The binder covered a largely helical surface of a DUF302 domain-containing protein from Actinomycetota, where exposed hydrophobic side chains lay among charged ones. It was a nanobody (VHH) of 124 residues, numbered here sequentially along the chain. All structures were predicted, and effects on binding were judged from those models, not from measurements.

Target sequence: MEAIEKFVDGDIATVEPRVREELVKRGFGVLTEIDVAATLKAKIGVERNPLKILGACNPGFANRALEADPTVALMMPCNVVLSQEGNQVRISAVDPTMMMDSPGMKALADEAVELLRAAVSAV

Starting binder: QVQLVESGGSLVQPGGSLRLSCAASGRTSNILLMGWFRQAPGKEREFVAAITWIIGSTNYADSAKGRFTLSRDNTKNTVYLQMNSLKPDDTAVYYCAALVVLRRYDEYETDYYWGQGTQVTVSS

The two are predicted to dock like this:
Amino acid sequence: MEAIEKFVDGDIATVEPRVREELVKRGFGVLTEIDVAATLKAKIGVERNPLKILGACNPGFANRALEADPTVALMMPCNVVLSQEGNQVRISAVDPTMMMDSPGMKALADEAVELLRAAVSAV
Amino acid sequence: QVQLVESGGSLVQPGGSLRLSCAASGRTSNILLMGWFRQAPGKEREFVAAITWIIGSTNYADSAKGRFTLSRDNTKNTVYLQMNSLKPDDTAVYYCAALVVLRRYDEYETDYYWGQGTQVTVSS
């Protein structure tokens, strides 16, 4: 899997607001979030480094992708993962073009990748 | 280089409407999105609205939702911001912005290009 990735100094509490802001500026709303470390601790008592998953969505891209192939819903929204790694946060996003195999969608998917990469790069 | 030219800023009464426009010229093929930011006196420049260039999806700051509409005319590389139900708090210099890809590969880089700004004043 080819991912968009950056390491940023700080903790998730400080970095996440910046991630959300840069996503919004580039057309991605955050629709879902999962605090994985908190959930695993609560459900099965496991301690681990903080990890949070944000479900990012560009509505125009999402709509066009669903029109082309409704089964892409299985891979939506585009996850942006924040993982605490020492004194840095690793920000990772999946390449949305991995979900699309339609020639008519290539330009849109490429733009979605560029926007997402620009958001992560700006954090 | 991308050049951005704004127009349409004016004095309007509260509750009024105004339409801003911004035309892009130059190397426009690298534009990812265009939109508007604003800066009121004594405040930091804040995001207002943007449209993704190929996808065509619009996104708005909370302060703009429901009152402002961003649209574009691709034949002229122009975006428009229709502002309705204007309030005194909307008084600001409005800047057109274009997010442009400068480098794509090992040294990936994007940056905003800015217009000179157009003054919007909402006052009785």
């Amino acid at each position: 899997m080819e991912a968009i990735e950056k390491f940023v100094d700080g903790d998730i509490a400080t970095v996440e607001p910046r991630v959300r802001e840069e996503l919004v500026k580039r057309g991605f709303g955050v629709l879902t979030e999962i605090d994985v470390a908190a959930t695993l601790k609560a459900k099965i008592g496991v301690e681990r480094n903080p990890l949070k998953i944000l479900g990012a969505c560009n509505p125009g891209f999402a709509n066009r992708a669903l029109e082309a192939d409704p089964t892409v819903a299985l891979m939506m929204p585009c996850n942006v993962v924040l993982s605490q790694e020492g004194n840095q946060v690793r920000i990772s996003a999946v390449d949305p073009t991995m979900m699309m195999d339609s020639p008519g969608m290539k330009a849109l998917a490429d733009e979605a990748v560029e926007l997402l990469r620009a958001a992560v790069s700006a954090v | 280089q991308v050049q951005l030219v704004e127009s349409g800023g004016s004095l309007v009464q509260p509750g009024g409407s105004l339409r801003l426009s911004c035309a892009a010229s130059g190397r426009t093929s690298n534009i990812l999105l265009m939109g508007w930011f604003r800066q009121a006196p004594g405040k930091e420049r804040e995001f207002v609205a943007a449209i993704t260039w190929i996808i065509g999806s619009t996104n708005y700051a909370d302060s703009a939702k429901g009152r402002f509409t961003l649209s574009r005319d691709n034949t002229k590389n122009t975006v428009y911001l229709q502002m309705n139900s204007l309030k005194p708090d909307d008084t600001a210099v409005y800047y057109c912005a274009a997010l442009v890809v400068l480098r794509r590969y090992d040294e990936y880089e994007t940056d905003y290009y800015w217009g000179q700004g157009t003054q919007v004043t909402v006052s009785s």

In the starting model, CDR2 lay against the target's G60, F61, L108 and E111, CDR1 covered its L115, and CDR3 reached its E114 and A118. The binder's framework residues F37 and F47 rested on target K25. Each mutant was derived from and compared with the incumbent, the best design up to that point.

## Mutant 1

W53K+R104K+T110V altered CDR2 and CDR3. The backbone of W53 had hydrogen-bonded to target E111, R104 had formed a salt bridge with target E114, and T110 had rested on target A118. Carrying these replacements, the binder was predicted to bind less well than the incumbent. K53 and V110 kept their predecessors' contacts and binder T52 gained a hydrogen bond to target E111, but K104 found no stable partner. The lost salt bridge may have contributed, although it was not tested separately.

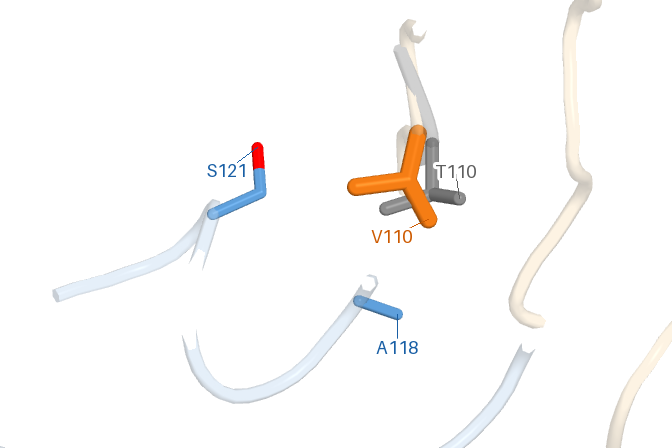
T110V beside target A118 and S121, with the old side chain gray, the new one orange and target residues blue. Dashes in these pictures mark polar contacts in a single prediction; only those that persist from model to model count as bonds in the text.

## Mutant 2

In T52Q+W53R+Y108R, the outgoing T52 had lain against target L115, and W53 had made the backbone bond to target E111. Y108 had hydrogen-bonded to target E114 and contacted target R117 and S121. With these replacements, the modelled complex seemed more tightly bound, and the mutant became the incumbent.

Q52 retained L115 and added a hydrogen bond to target N58, while R53 only grazed E111. R108 formed salt bridges with target E2 and E114, despite the like charge of R117 nearby, and binder R104 lost its bridge to E114. The new polar contacts plausibly outweighed the losses, but this comparison could not apportion the credit.

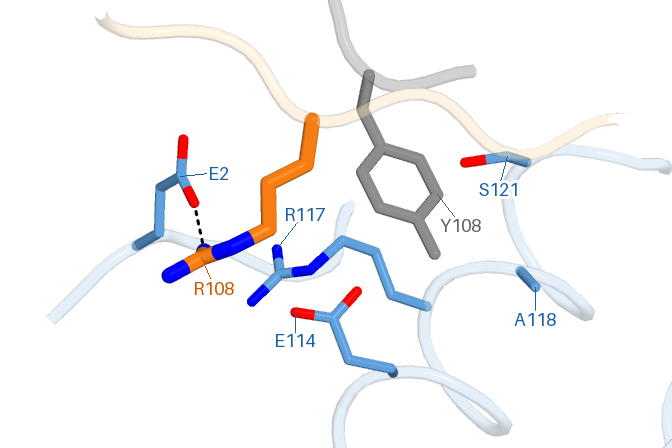
Y108R with target E2, E114 and R117.

## Mutant 3

I55L+S57N+T110I replaced I55, which nestled among target G60, F61, L108, E111 and A112, together with S57, which brushed target G60, and T110, on target A118. When introduced into the incumbent, the set severely impaired predicted binding. No reliable binding mode emerged. Leucine branches differently from isoleucine and may have fitted the hydrophobic patch poorly, though either other replacement could have been responsible.

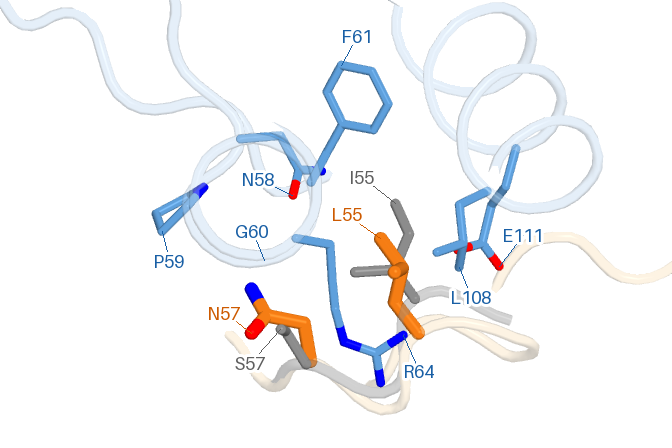
I55L+S57N near target G60, F61 and L108.

## Mutant 4

L33V shortened a CDR1 side chain that lay at the margin of target K25, R26 and L115. As a result, much of the predicted affinity was lost, and the binder could not be placed with confidence. Such light contacts did not explain the effect; leucine may have supported the conformation of the binding loops.

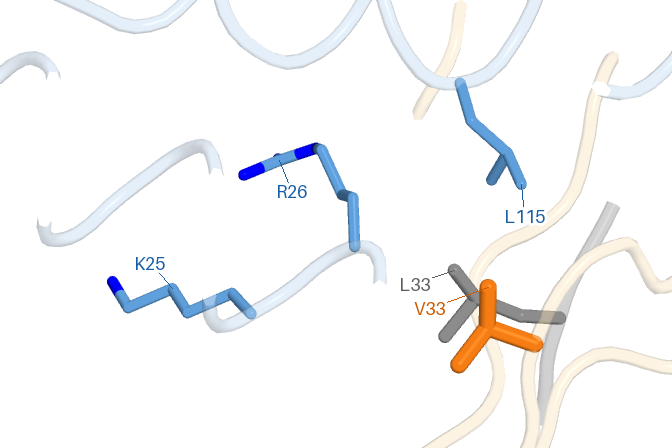
L33V with target K25, R26 and L115.

## Mutant 5

N59L+V101L+T110A involved two loops. In CDR2, N59 had hydrogen-bonded to the backbone of target V24 and K25; in CDR3, V101 had skimmed target E114 and T110 had contacted target A118. Carrying this set, the binder fell far below the incumbent in predicted binding, and its position was uncertain. A leucine side chain cannot reproduce asparagine's hydrogen bonds, which offered one possible cause among the three changes.

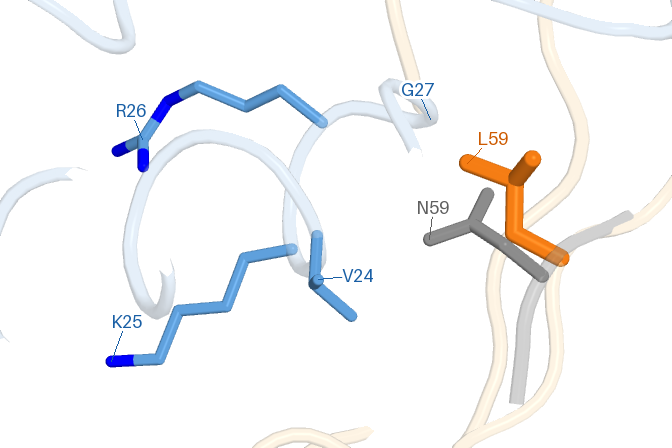
N59L beside target V24, K25 and G27.

## Mutant 6

L33V+I55Y+Y112Q combined the shorter CDR1 residue with a tyrosine in place of I55, on the target's F61/L108 patch, and a glutamine in place of Y112, at the edge of target K25 and R26. With these, the complex was expected to be far more loosely bound, and no dependable arrangement was found. L33V had been sufficient for such a loss, so little could be learned about the other two.

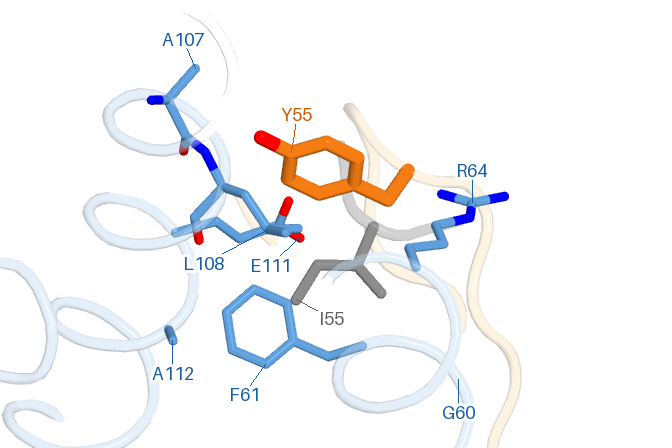
I55Y among target G60, F61, L108 and E111.

## Mutant 7

R108I removed the CDR3 arginine that paired with target E2 and E114. Introduced alone, it greatly weakened computed binding. I108 made only marginal contact with E114. Both tyrosine and arginine had offered that carboxylate a polar partner, which a short aliphatic side chain could not, and this was the likely deficit.

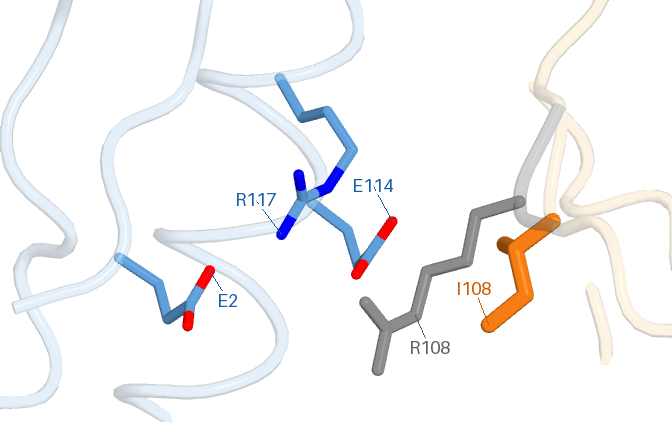
R108I with target E2, E114 and R117.

## Mutant 8

Q52R+S57L+L99E replaced Q52, the partner of target N58 and L115, along with S57 near target G60 and the CDR3 residue L99, which leaned on target R26. Predicted affinity dropped sharply as a result, leaving no trustworthy model of the complex. Extra bulk at binder positions 52 and 57 may have crowded the interface, and a glutamate placed near R26 was evidently not enough to compensate.

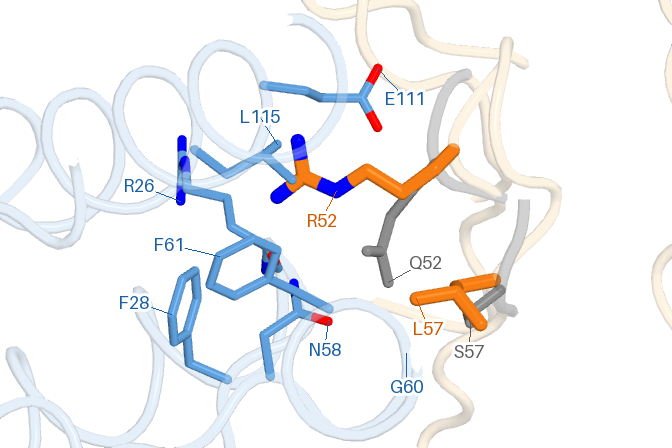
Q52R+S57L overlaid on the incumbent's pose, near target N58, G60 and L115.

## Mutant 9

I54K exchanged a CDR2 isoleucine that contacted target A107, L108 and E111 and bonded to E111 through its backbone. Carrying the lysine, the binder was predicted to be greatly impaired relative to the incumbent, with no well-defined placement. Although E111 offered an opposite charge, hydrophobic packing on A107 and L108 probably mattered more.

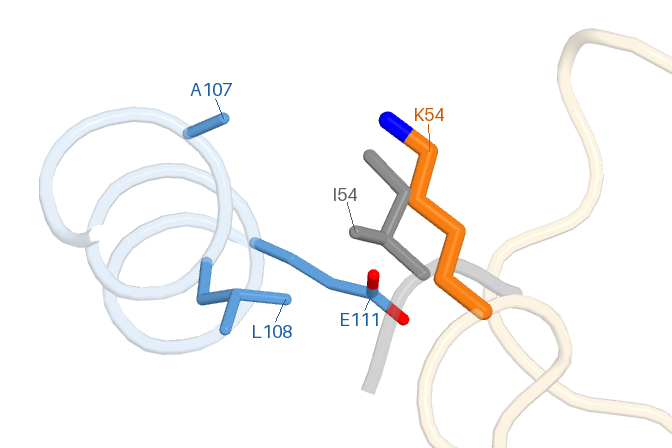
I54K with target A107, L108 and E111.

## Mutant 10

Q52I+I54F+L102E altered Q52, hydrogen-bonded to target N58; I54, on target A107 and L108; and L102, a CDR3 residue without a consistent target contact. With this combination, the modelled association seemed much looser and its geometry was unresolved. Isoleucine could not maintain the bond to N58, and phenylalanine may have been too large for its site, but these effects were not separated.

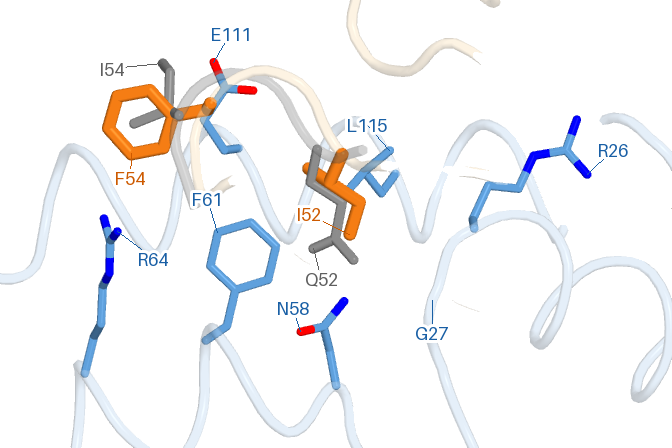
Q52I+I54F near target N58, F61, E111 and L115.

## Mutant 11

A50L+I55L+S57A lay entirely in CDR2. A50 and S57 had lightly contacted target K25 and G60, respectively, while I55 had occupied the target's F61/L108 patch. When introduced together, the replacements strongly reduced predicted binding, and no credible pose was obtained. The shared I55L suggested a common cause with mutant 3, though enlarging A50 could also have interfered.

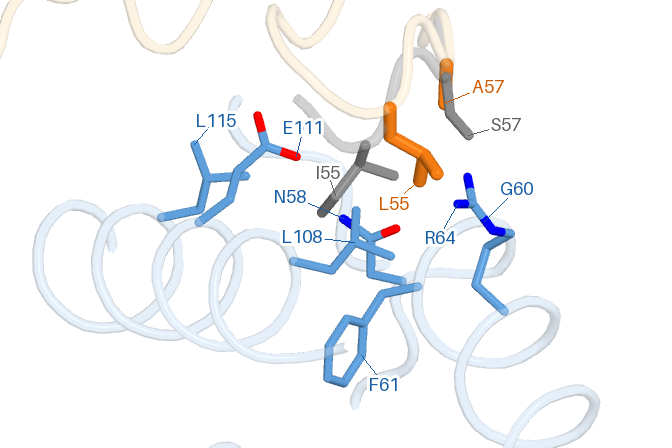
I55L+S57A beside target G60, F61 and L108.

## Mutant 12

S57G removed the small CDR2 side chain that brushed target G60. As a result, predicted affinity was gained, and this mutant became the incumbent. G57 had no persistent target contact, and binder R108 lost its salt bridge to target E2, so the contacts did not account for the gain. Glycine may have let the loop adopt a more favorable backbone conformation.

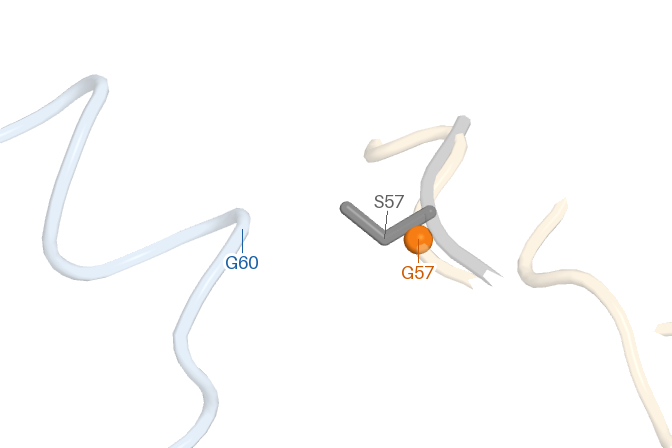
S57G beside target G60.

## Mutant 13

R53L replaced a CDR2 arginine that only grazed target E111. Carrying leucine there, the binder was computed to bind far less well than the incumbent and could not be positioned reliably. The contacts offered no clear explanation, and a simple need for positive charge seemed unlikely, since the starting design had engaged the target with tryptophan at this position.

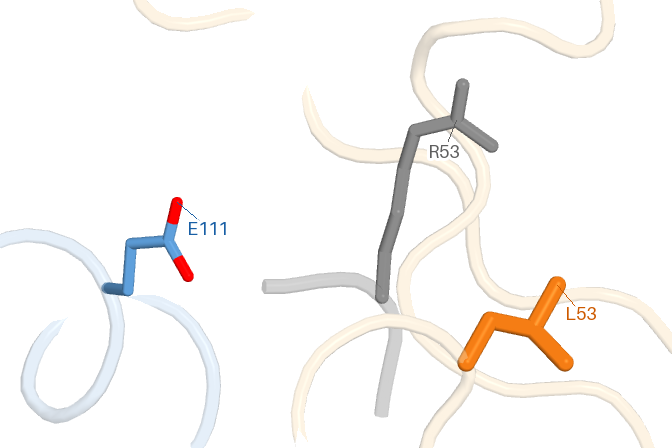
R53L beside target E111.

## Mutant 14

Q52T restored the starting residue in place of the glutamine that contacted target N58 and L115. With this reversion, the predicted complex seemed much more loosely bound. T52 kept L115 but made no bond to N58, and binder N59 lost its bond to the backbone of target K25. New backbone hydrogen bonds, from binder R53 to target E111 and binder I55 to target R64, did not compensate. Glutamine's longer polar reach therefore appeared valuable, supporting a role for T52Q in mutant 2.

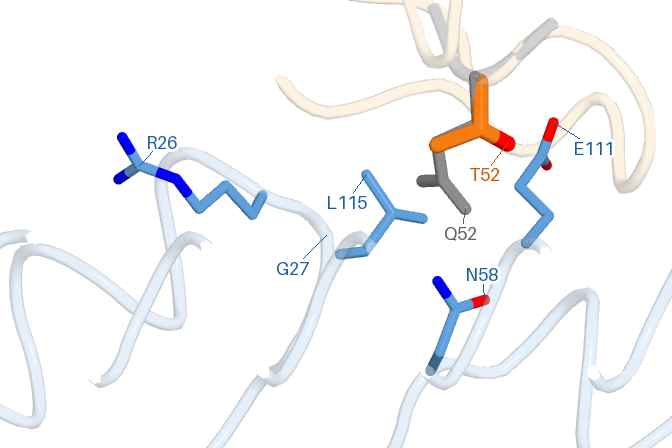
Q52T with target N58 and L115.

## Mutant 15

L33H+R53N+T110E changed one residue in each CDR. L33 had bordered target K25, R26 and L115, R53 had skirted target E111, and T110 had sat on target A118. When introduced into the incumbent, these replacements severely impaired modelled binding and left the pose undetermined. Positions 33 and 53 had each been sensitive to a single replacement, and a carboxylate may also have suited the nonpolar A118 poorly.

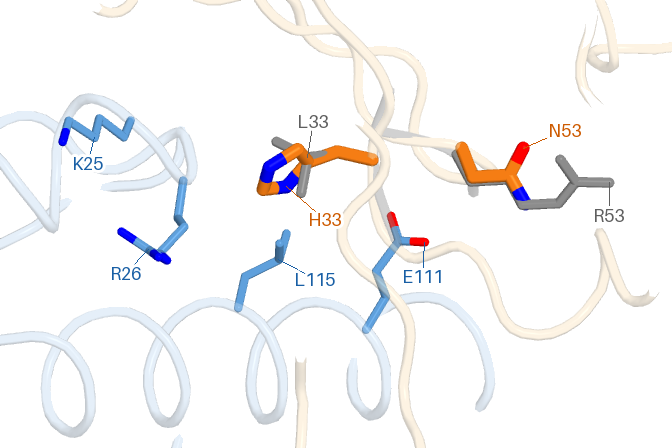
L33H+R53N overlaid on the incumbent's pose, with target K25, R26, E111 and L115.

## Mutant 16

I55V+T110S+Y112R trimmed I55, on the target's F61/L108 patch, and T110, on target A118, and put a positive charge in place of Y112, which just reached target R26. A large loss of predicted affinity resulted, without a convincing bound structure. Reduced packing and repulsion between binder R112 and target R26 were both plausible causes.

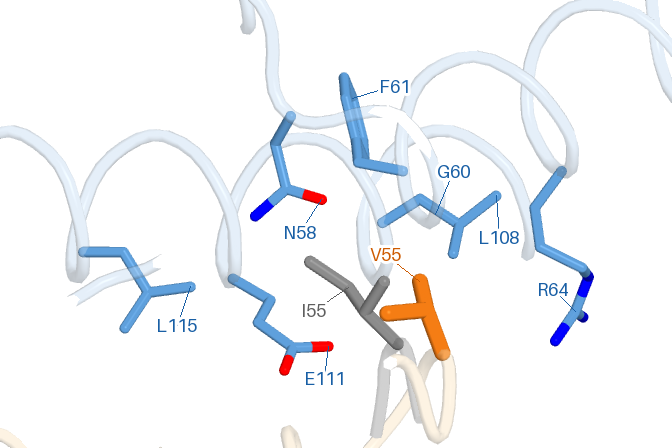
I55V among target G60, F61, L108 and E111.

## Mutant 17

Y112W enlarged the CDR3 aromatic residue at the fringe of target R26. Carrying tryptophan, the binder was improved in predicted binding and displaced the incumbent. W112 packed against R26, and binder F37 gained contact with target K25, while binder N59 lost its bond to the K25 backbone. The broader indole ring probably covered the arginine better, possibly through a cation–π interaction.

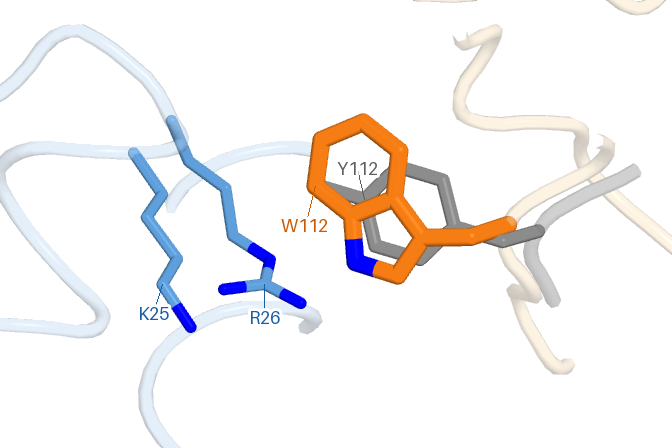
Y112W with target K25 and R26.

## The resulting design

The best design overall was mutant 17, which carried T52Q+W53R+S57G+Y108R+Y112W. Its interface was modelled with confidence, and its predicted binding was far better than that of the starting binder.

Final binder: QVQLVESGGSLVQPGGSLRLSCAASGRTSNILLMGWFRQAPGKEREFVAAIQRIIGGTNYADSAKGRFTLSRDNTKNTVYLQMNSLKPDDTAVYYCAALVVLRRYDERETDWYWGQGTQVTVSS

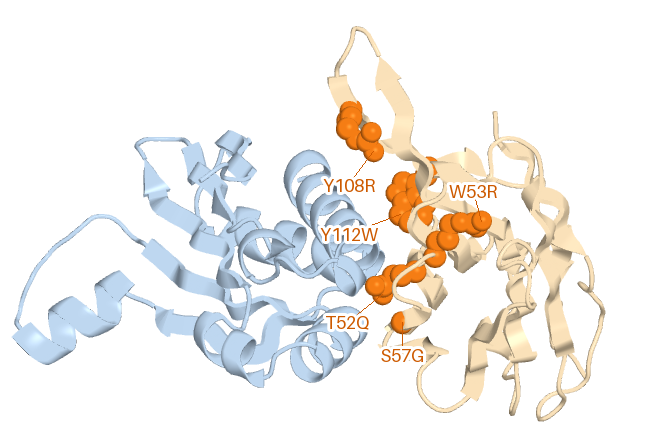
The final complex, with the target pale blue, the binder pale orange and side chains that differ from the start shown as orange spheres.

The predictions favored a hydrophobic center, with binder I54 and I55 covering target A107, L108, F61 and A112 and bonding to target E111 through their backbones. Around it, they favored a long polar side chain at binder position 52 to reach target N58, arginine at 108 to pair with target E114, and a broad aromatic ring at 112 against target R26. Glycine was preferred to serine at 57, and L33 and R53 were best retained despite their sparse contacts. Binder L32, F37, F47, N59, L99 and T110 completed the interface.

The models argued against lysine at binder position 54, threonine at 52, valine at 33, leucine at 53 and isoleucine at 108. Every mutant altering I55, N59 or T110 was also predicted to bind less well, but each carried other replacements, so the case for preserving those residues was less direct.